Biochemist: The target is a MarR family winged helix-turn-helix transcriptional regulator from Oscillospiraceae: MEQERVKFWEVWGQSDALYEEWANAHGLSSTQLFVFYALDQRKGITQKMLAEYTGIPKQTINNAVRSLKSEEYIVLSTECSDRREKQVVLTEKGRAYSKELLIPLYDLEERVFEIMGEERVRQLIHSAMLFNTIFEKEMNRGKKGNEHKIE

The starting design is a 76-residue minibinder: SKELERELKRLLAEANPLFVEYMAIEAKMIKVQNAGNSPKNKRKLKKYQKELKKVKKKISKTVDKIMDVQEKLNAQ

The predicted pose of the binder on its target:
């Protein structure tokens, strides 16, 4: 099992590095790429929801949003009756840029999944969901003096 | 034992449909979120959030059983 732990860690890091390499080749940080990715999938998303969806720390998301706003790719908008966190919305410039950025990435991802095959992709997703569920439970396994809540 | 291994296989097979259900409800939520903030859509979102919570609880219970069986196998 020690070999599997180390290999899993290495493979996961290599996958992260591939997405960072793609982002850097397009003049972006991986965080900025993932913000565009999330905004393309979901409308009416706040900075808090971006952090939750991507798994990236809220402060890091906020810095990326500020950078994208300064380049006029996004605006912050209020649609609620109360003072809630503003929604991150693509501008016309941002939407055009997002399409040029993401279509080639989606094509790449689809080719990768096609070569892996539907069954192998499904097993990967289900195994990852199972891993995350077990990890969370083991991390929070209640003994006195170690009370962590993961929300 | 072979009995514990069969039970583990059965429980793992039970988890897969729950993951599929979770992803299907999540996909419906995203479509509603993308359709706008009408009062009807906000109500649909709350309904789907409750459904996700129920499925997540079923997943959690199934995984608890998987963990229990695996601990017994590891003790052999």
């Amino acid at each position: 099992m020690e070999q599997e732990r180390v290999k899993f860690w290495e493979v996961w890091g290599q996958s992260d590095a591939l997405y960072e390499e793609w982002a850097n080749a397009h003049g972006l940080s991986s965080t900025q790429l993932f913000v565009f990715y999330a905004l393309d999938q979901r409308k009416g998303i706040t900075q808090k929801m971006l952090a939750e969806y991507t798994g990236i720390p809220k402060q890091t998301i906020n810095n990326a949003v500020r950078s994208l706003k300064s380049e006029e790719y996004i605006v912050l908008s209020t649609e609620c009756s109360d003072r809630r966190e503003k929604q991150v919305v693509l501008t016309e410039k941002g939407r055009a840029y997002s399409k040029e950025l993401l279509i080639p990435l989606y094509d790449l991802e689809e080719r990768v999944f096609e070569i892996m095959g539907e069954e192998r992709v499904r097993q990967l997703i289900h195994s990852a969901m199972l891993f995350n569920t077990i990890f969370e439970k083991e991390m929070n396994r209640g003994k006195k003096g170690n009370e962590h809540k993961i929300e | 034992s072979k009995e514990l291994e069969r039970e583990l296989k059965r429980l793992l097979a039970e988890a897969n449909p729950l993951f599929v259900e979770y992803m299907a409800i999540e996909a419906k939520m995203i479509k509603v979120q993308n359709a706008g903030n009408s009062p009807k859509n906000k109500r649909k979102l709350k309904k789907y959030q409750k459904e996700l919570k129920k499925v997540k609880k079923k997943i959690s219970k199934t995984v608890d059983k998987i963990m229990d069986v695996q601990e017994k196998l590891n003790a052999q």

Where do they meet?

Structural biologist: Binder helix 1 rests F19 and M23 on a patch formed by target I125, H126, M129 and L130, while E26, I30 and N34 reach the target's Q41–K43 stretch. Helix 2 gathers S60, V63, D64 and M67 around target K137. All structures and outcomes here come from computation, not from an assay.

Biochemist: Does the first trial, L12Y, E26Y and N34D, leave predicted binding intact?

Structural biologist: No, it impairs it. Y12 gains packing against target L130, but Y26 loses the salt bridge to target R42. D34 bridges to that arginine instead, yet gives up a hydrogen bond to the target's Q41 backbone, apparently a poor exchange overall.

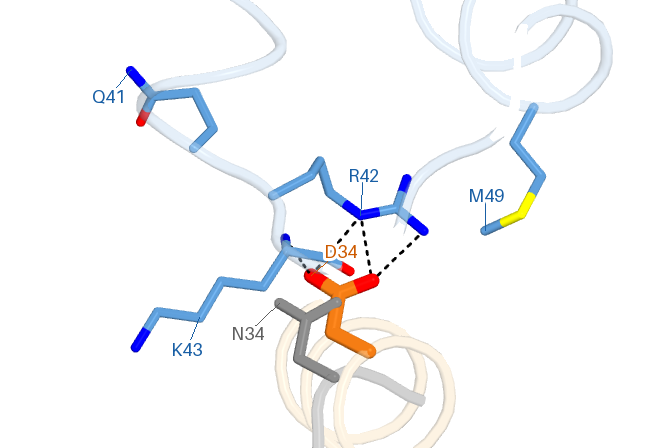
N34D near target Q41, R42, K43 and M49, with the old binder overlaid on the new pose (old side chain gray, new orange, target blue). Throughout, dashed lines are the polar contacts of just the one model drawn; only those that persist from model to model count as bonds in the text.

Biochemist: Are F19R, V20P and Q33L likely to reinforce the interaction?

Structural biologist: No, they likely undermine it severely. The binder can no longer be placed reliably. Arginine brings charge to a largely hydrophobic patch and proline can disrupt a helix, so either could be responsible.

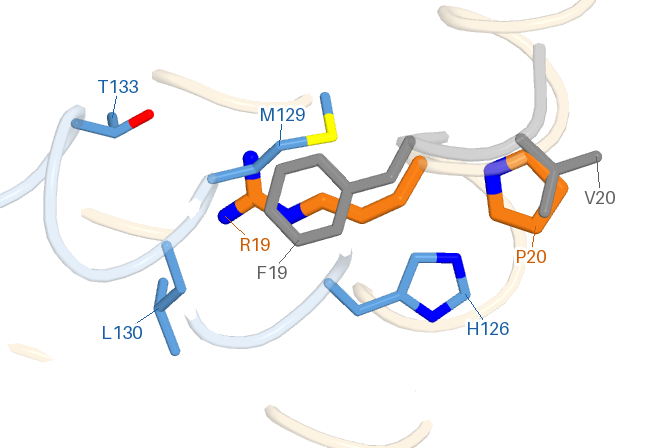
F19R and V20P, with target H126, M129, L130 and T133.

Biochemist: True or false: with N16S and V20E, predicted binding falls below the baseline.

Structural biologist: False; it is far better, and this becomes the baseline. N16 packed against target H126, which V20 only grazed. Now S16 and E20 both hydrogen-bond to it, and E20 forms a salt bridge with target R122. Polar partners seem to suit the histidine, though neither substitution is tested alone.

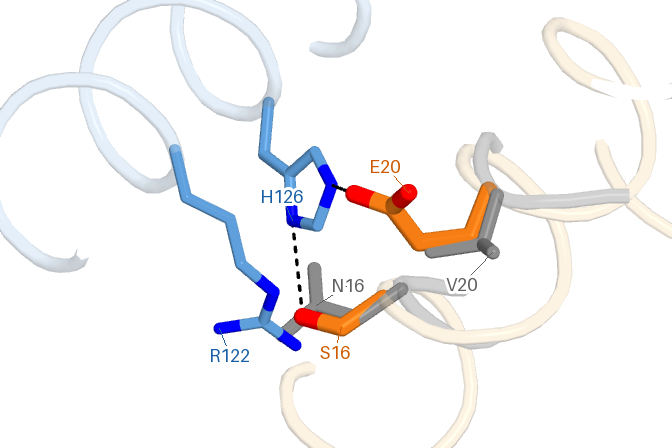
V20E and N16S, with target R122 and H126.

Biochemist: Do A24S and K54R leave modelled binding intact?

Structural biologist: Yes, essentially untouched, so the baseline stays. Neither position holds a target contact before or after. E20's bridge to target R122 disappears, hinting that it is dispensable.

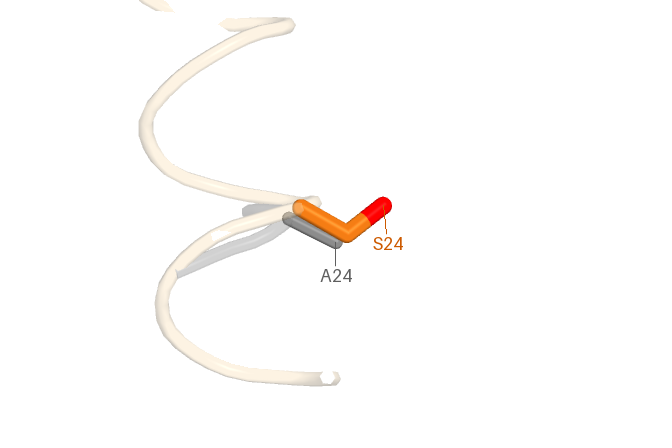
A24S, with no target residue close enough to draw.

Biochemist: Should we expect F19L and N34E to strengthen the interaction?

Structural biologist: No, expect it to be much weaker. L19 keeps phenylalanine's partners, but E34 loses asparagine's hydrogen bonds to the target backbone at Q41 and K43, probably loosening that end. S16's bond to target H126 also goes.

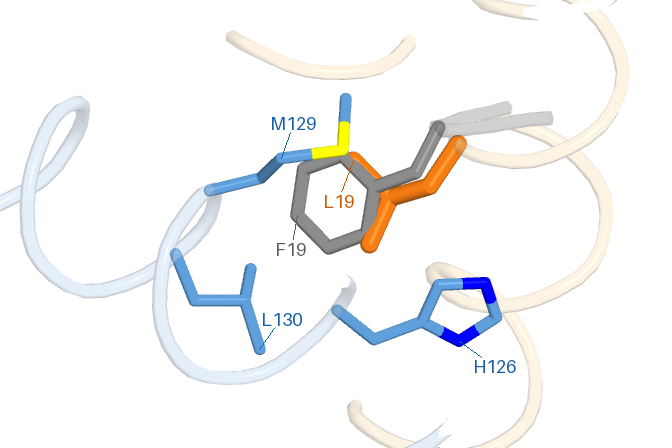
F19L, with target H126, M129 and L130.

Biochemist: True or false: F19L with S60Y is predicted to bind less well than the baseline.

Structural biologist: True. Y60 trades serine's hydrogen bond to target K137 for one to target E136, and lies against target T133 and K137. L19 again touches the same patch, but may fill it less well than a ring.

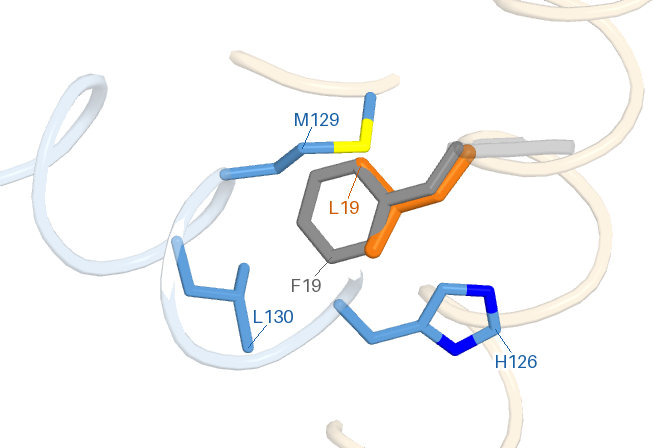
F19L beside target H126, M129 and L130.

Biochemist: Do S16L, F19M and K53Y preserve computed binding?

Structural biologist: No, they impair it greatly. L16 touches target H126 but cannot replace serine's hydrogen bond, a plausible cost. M19 keeps the ring's partners with a more flexible chain, and position 53 remains off the interface.

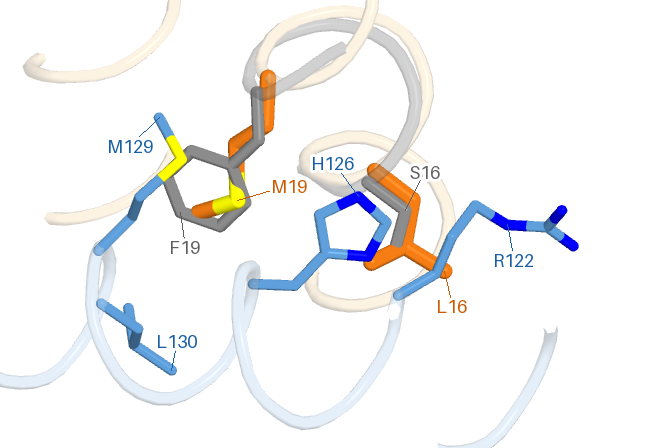
F19M and S16L, with target R122, H126, M129 and L130.

Biochemist: Is the interaction likely to be reinforced by F19L, N37S and I59V?

Structural biologist: No, likely undermined. S37 and V59 lose faint contacts with target C80 and T133 respectively, and S16 loses its bond to target H126. All three F19L trials fare worse, which casts suspicion on leucine without isolating it.

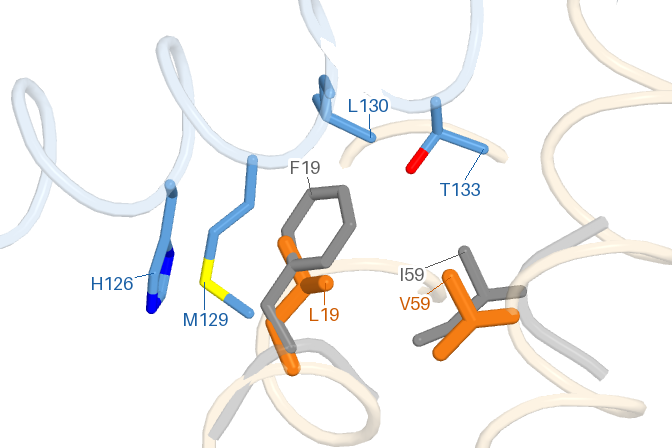
F19L and I59V, with target H126, M129, L130 and T133.

Biochemist: True or false: E20I and M23Q lower predicted binding.

Structural biologist: True, by a lot. I20 still rests on target H126 but loses glutamate's hydrogen bond and salt bridge. Q23 keeps target M129 and lets go of target I125. Each side chain seems mismatched: hydrophobic among polar partners, polar among hydrophobic ones.

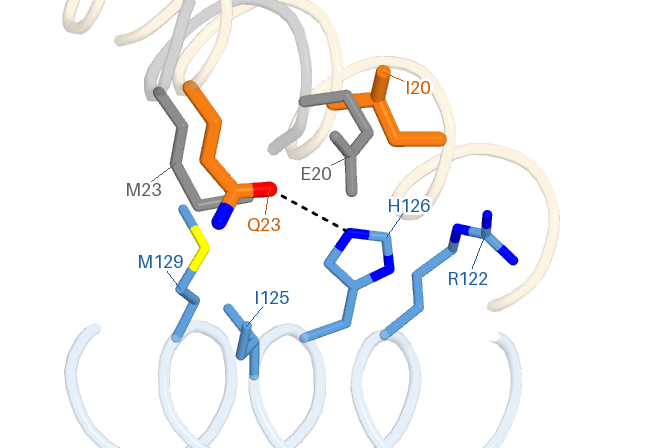
M23Q and E20I, with target R122, I125, H126 and M129.

Biochemist: Does modelled binding hold up under M23F, S60L and V63I?

Structural biologist: No, it drops sharply. L60 loses the hydrogen bond to target K137, I63 loses valine's contact with target L130, and F23 keeps methionine's partners. E26 regains a bridge to target R42, absent in the baseline, while E20 loses its own to target R122. The added bulk may seat the helices less well.

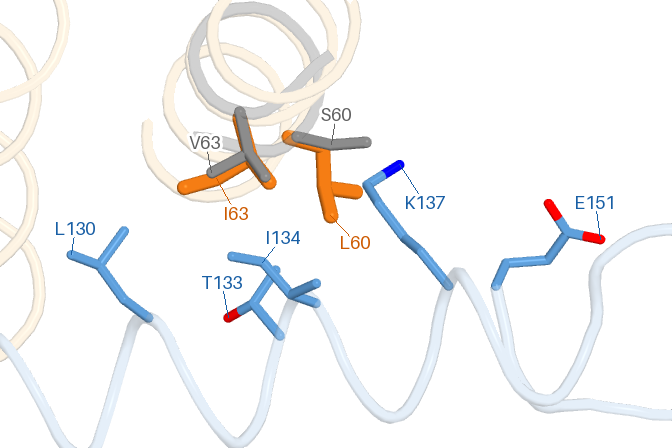
V63I and S60L, with target L130, T133, I134 and K137.

Biochemist: Are E20S and Q33Y likely to tighten the interaction?

Structural biologist: No, they likely leave it as is, and neither is kept. S20 still hydrogen-bonds to target H126, though the bridge to target R122 and S16's hydrogen bond go. Where Q33 only brushed target R42, Y33 lies against target R42, I45 and M49 and bonds to the target's G44 backbone. Gains and losses may cancel.

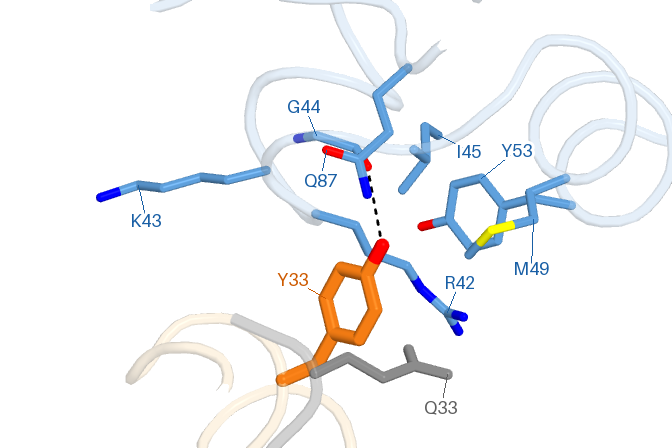
Q33Y, with target R42, G44, I45, M49 and their neighbors.

Biochemist: True or false: with F19Q and N34P, computed binding trails the baseline.

Structural biologist: True, by a wide margin. Q19 bonds to the backbone of target H126 but loses target L130. P34, unable to donate hydrogen bonds, loses those to target Q41 and K43 and may distort its helix. S16's hydrogen bond goes too.

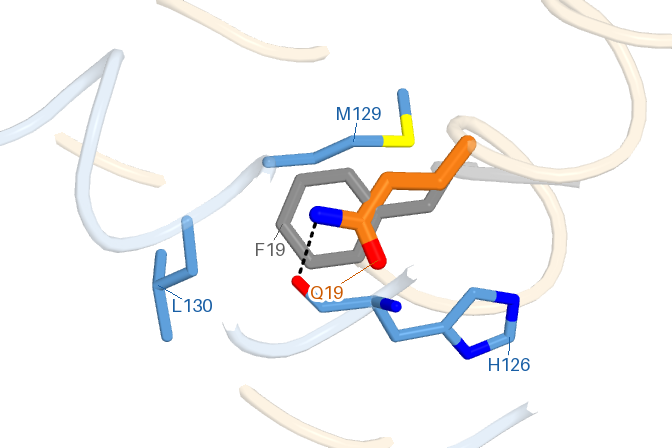
F19Q, with target H126, M129 and L130.

Biochemist: Do N34G, N37S and S60D leave predicted binding intact?

Structural biologist: No, they impair it. G34 has no side chain to bond with the target's Q41 and K43 backbone, which may be the main cost. D60 still engages target K137, and S37 still skims target C80. Binder K56 gains a bridge to target E136 as E20 loses its bridge.

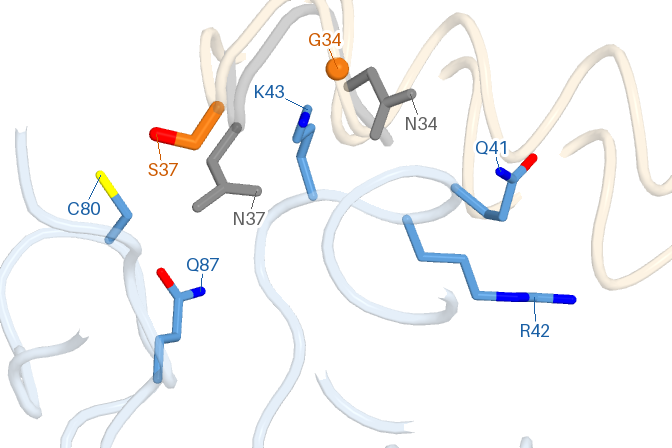
N34G and N37S, with target Q41, R42, K43, C80 and Q87.

Biochemist: Would S16A and E20R be expected to reinforce the interaction?

Structural biologist: No, they likely weaken it greatly. Both hydrogen bonds to target H126 vanish, and R20 puts a positive charge beside target R122, presumably turning attraction into repulsion.

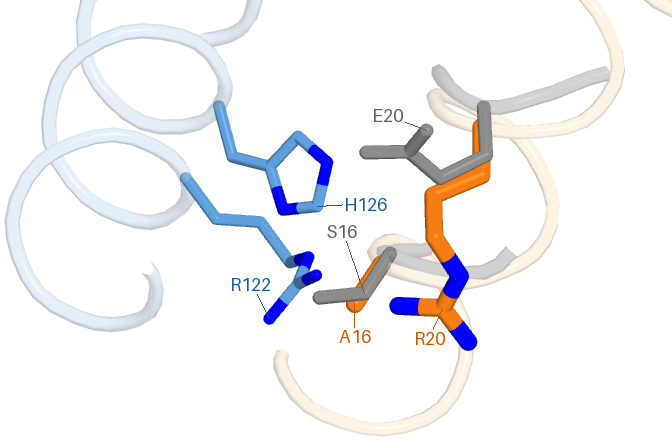
E20R and S16A, with target R122 and H126.

Biochemist: True or false: L12S and Y22R reduce modelled binding.

Structural biologist: True. Y22 lay against target M129, which R22 hardly reaches, and S12 loses leucine's light touch on target L130. E20's salt bridge also goes. Hydrophobic cover around this patch seems useful.

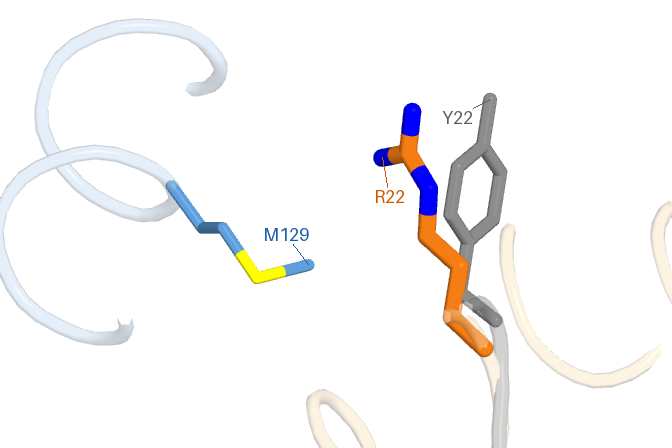
Y22R, with target M129.

Biochemist: Is computed binding preserved with E20W and K53Y?

Structural biologist: No, it is badly impaired. W20 only grazes target R122 and H126, forfeiting glutamate's polar contacts. Position 53 has no lasting contact either way, so tryptophan is the likelier cause.

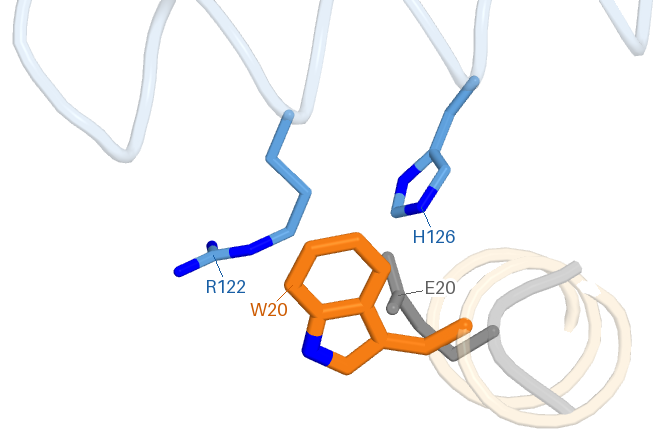
E20W, with target R122 and H126.

Biochemist: Are E7L, P17A and E51Q likely to reinforce the interaction?

Structural biologist: Yes, it is likely reinforced, and this becomes the baseline. None of these positions steadily touches the target, so their contacts don't explain it. Removing proline may regularize helix 1: S16 now also packs against target H126, and E26 bridges to target R42, although E20's bridge is lost.

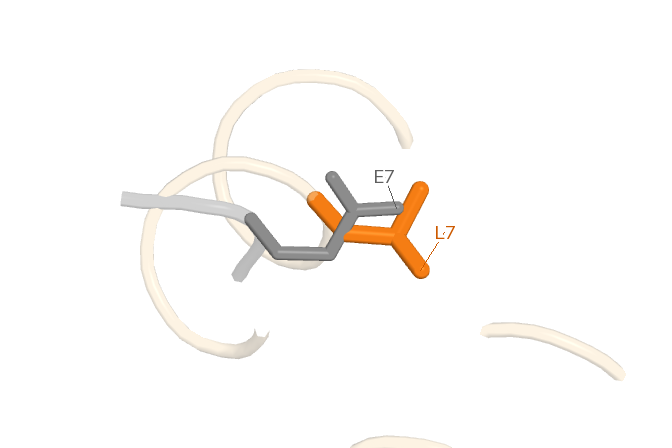
E7L, with no target residue close enough to draw.

Biochemist: True or false: with F19V, E20K and E26K, predicted binding falls short of that baseline.

Structural biologist: True, far short. No dependable binding arrangement emerges, so I can only infer why. Valine offers less packing surface than phenylalanine, and lysines replace glutamates that faced the target's positive R122 and R42.

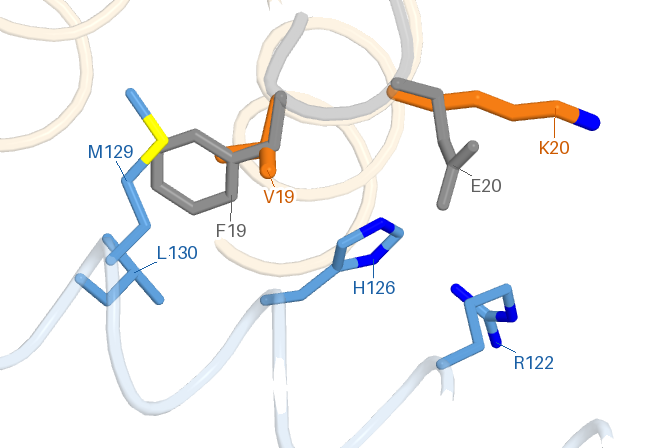
F19V and E20K, with target R122, H126, M129 and L130.

Biochemist: Which design is best overall?

Structural biologist: The one carrying E7L, N16S, P17A, V20E and E51Q, predicted to bind far better than the start, with a confidently modelled interface: SKELERLLKRLLAEASALFEEYMAIEAKMIKVQNAGNSPKNKRKLKKYQKQLKKVKKKISKTVDKIMDVQEKLNAQ

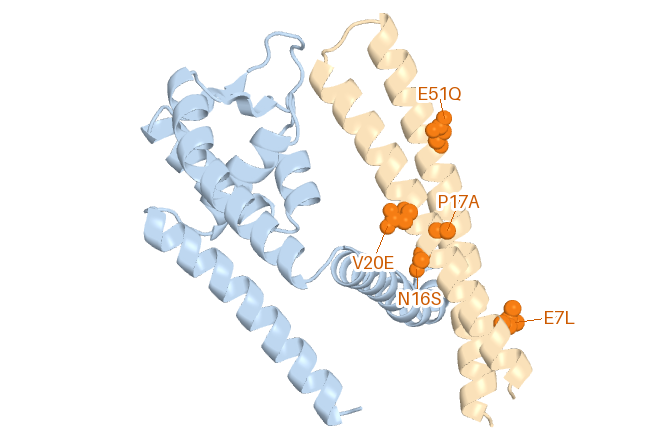
The final complex, target pale blue and binder pale orange, with side chains that differ from the start as orange spheres.

Biochemist: So what does this target want from a binder?

Structural biologist: The predictions favor a hydrophobic center with polar flanks, though every trial combines substitutions. F19 and M23 cover the patch around target M129, and every trial replacing either fares worse. Positions 16 and 20 favor hydrogen-bonding partners for target H126, such as serine and glutamate; a salt bridge to target R122 appears optional.

Further along, the favored design keeps acidic E26 and hydrophobic I30 against target R42, with N34's amide bonding to the neighboring target backbone. On helix 2, it keeps small, polar S60 and acidic D64 for target K137, with V63 and M67 packing alongside.

The predictions argue against positive charge facing the target's arginines, hydrophobic replacements at 16 or 20, extra bulk at 60, and proline within helix 1.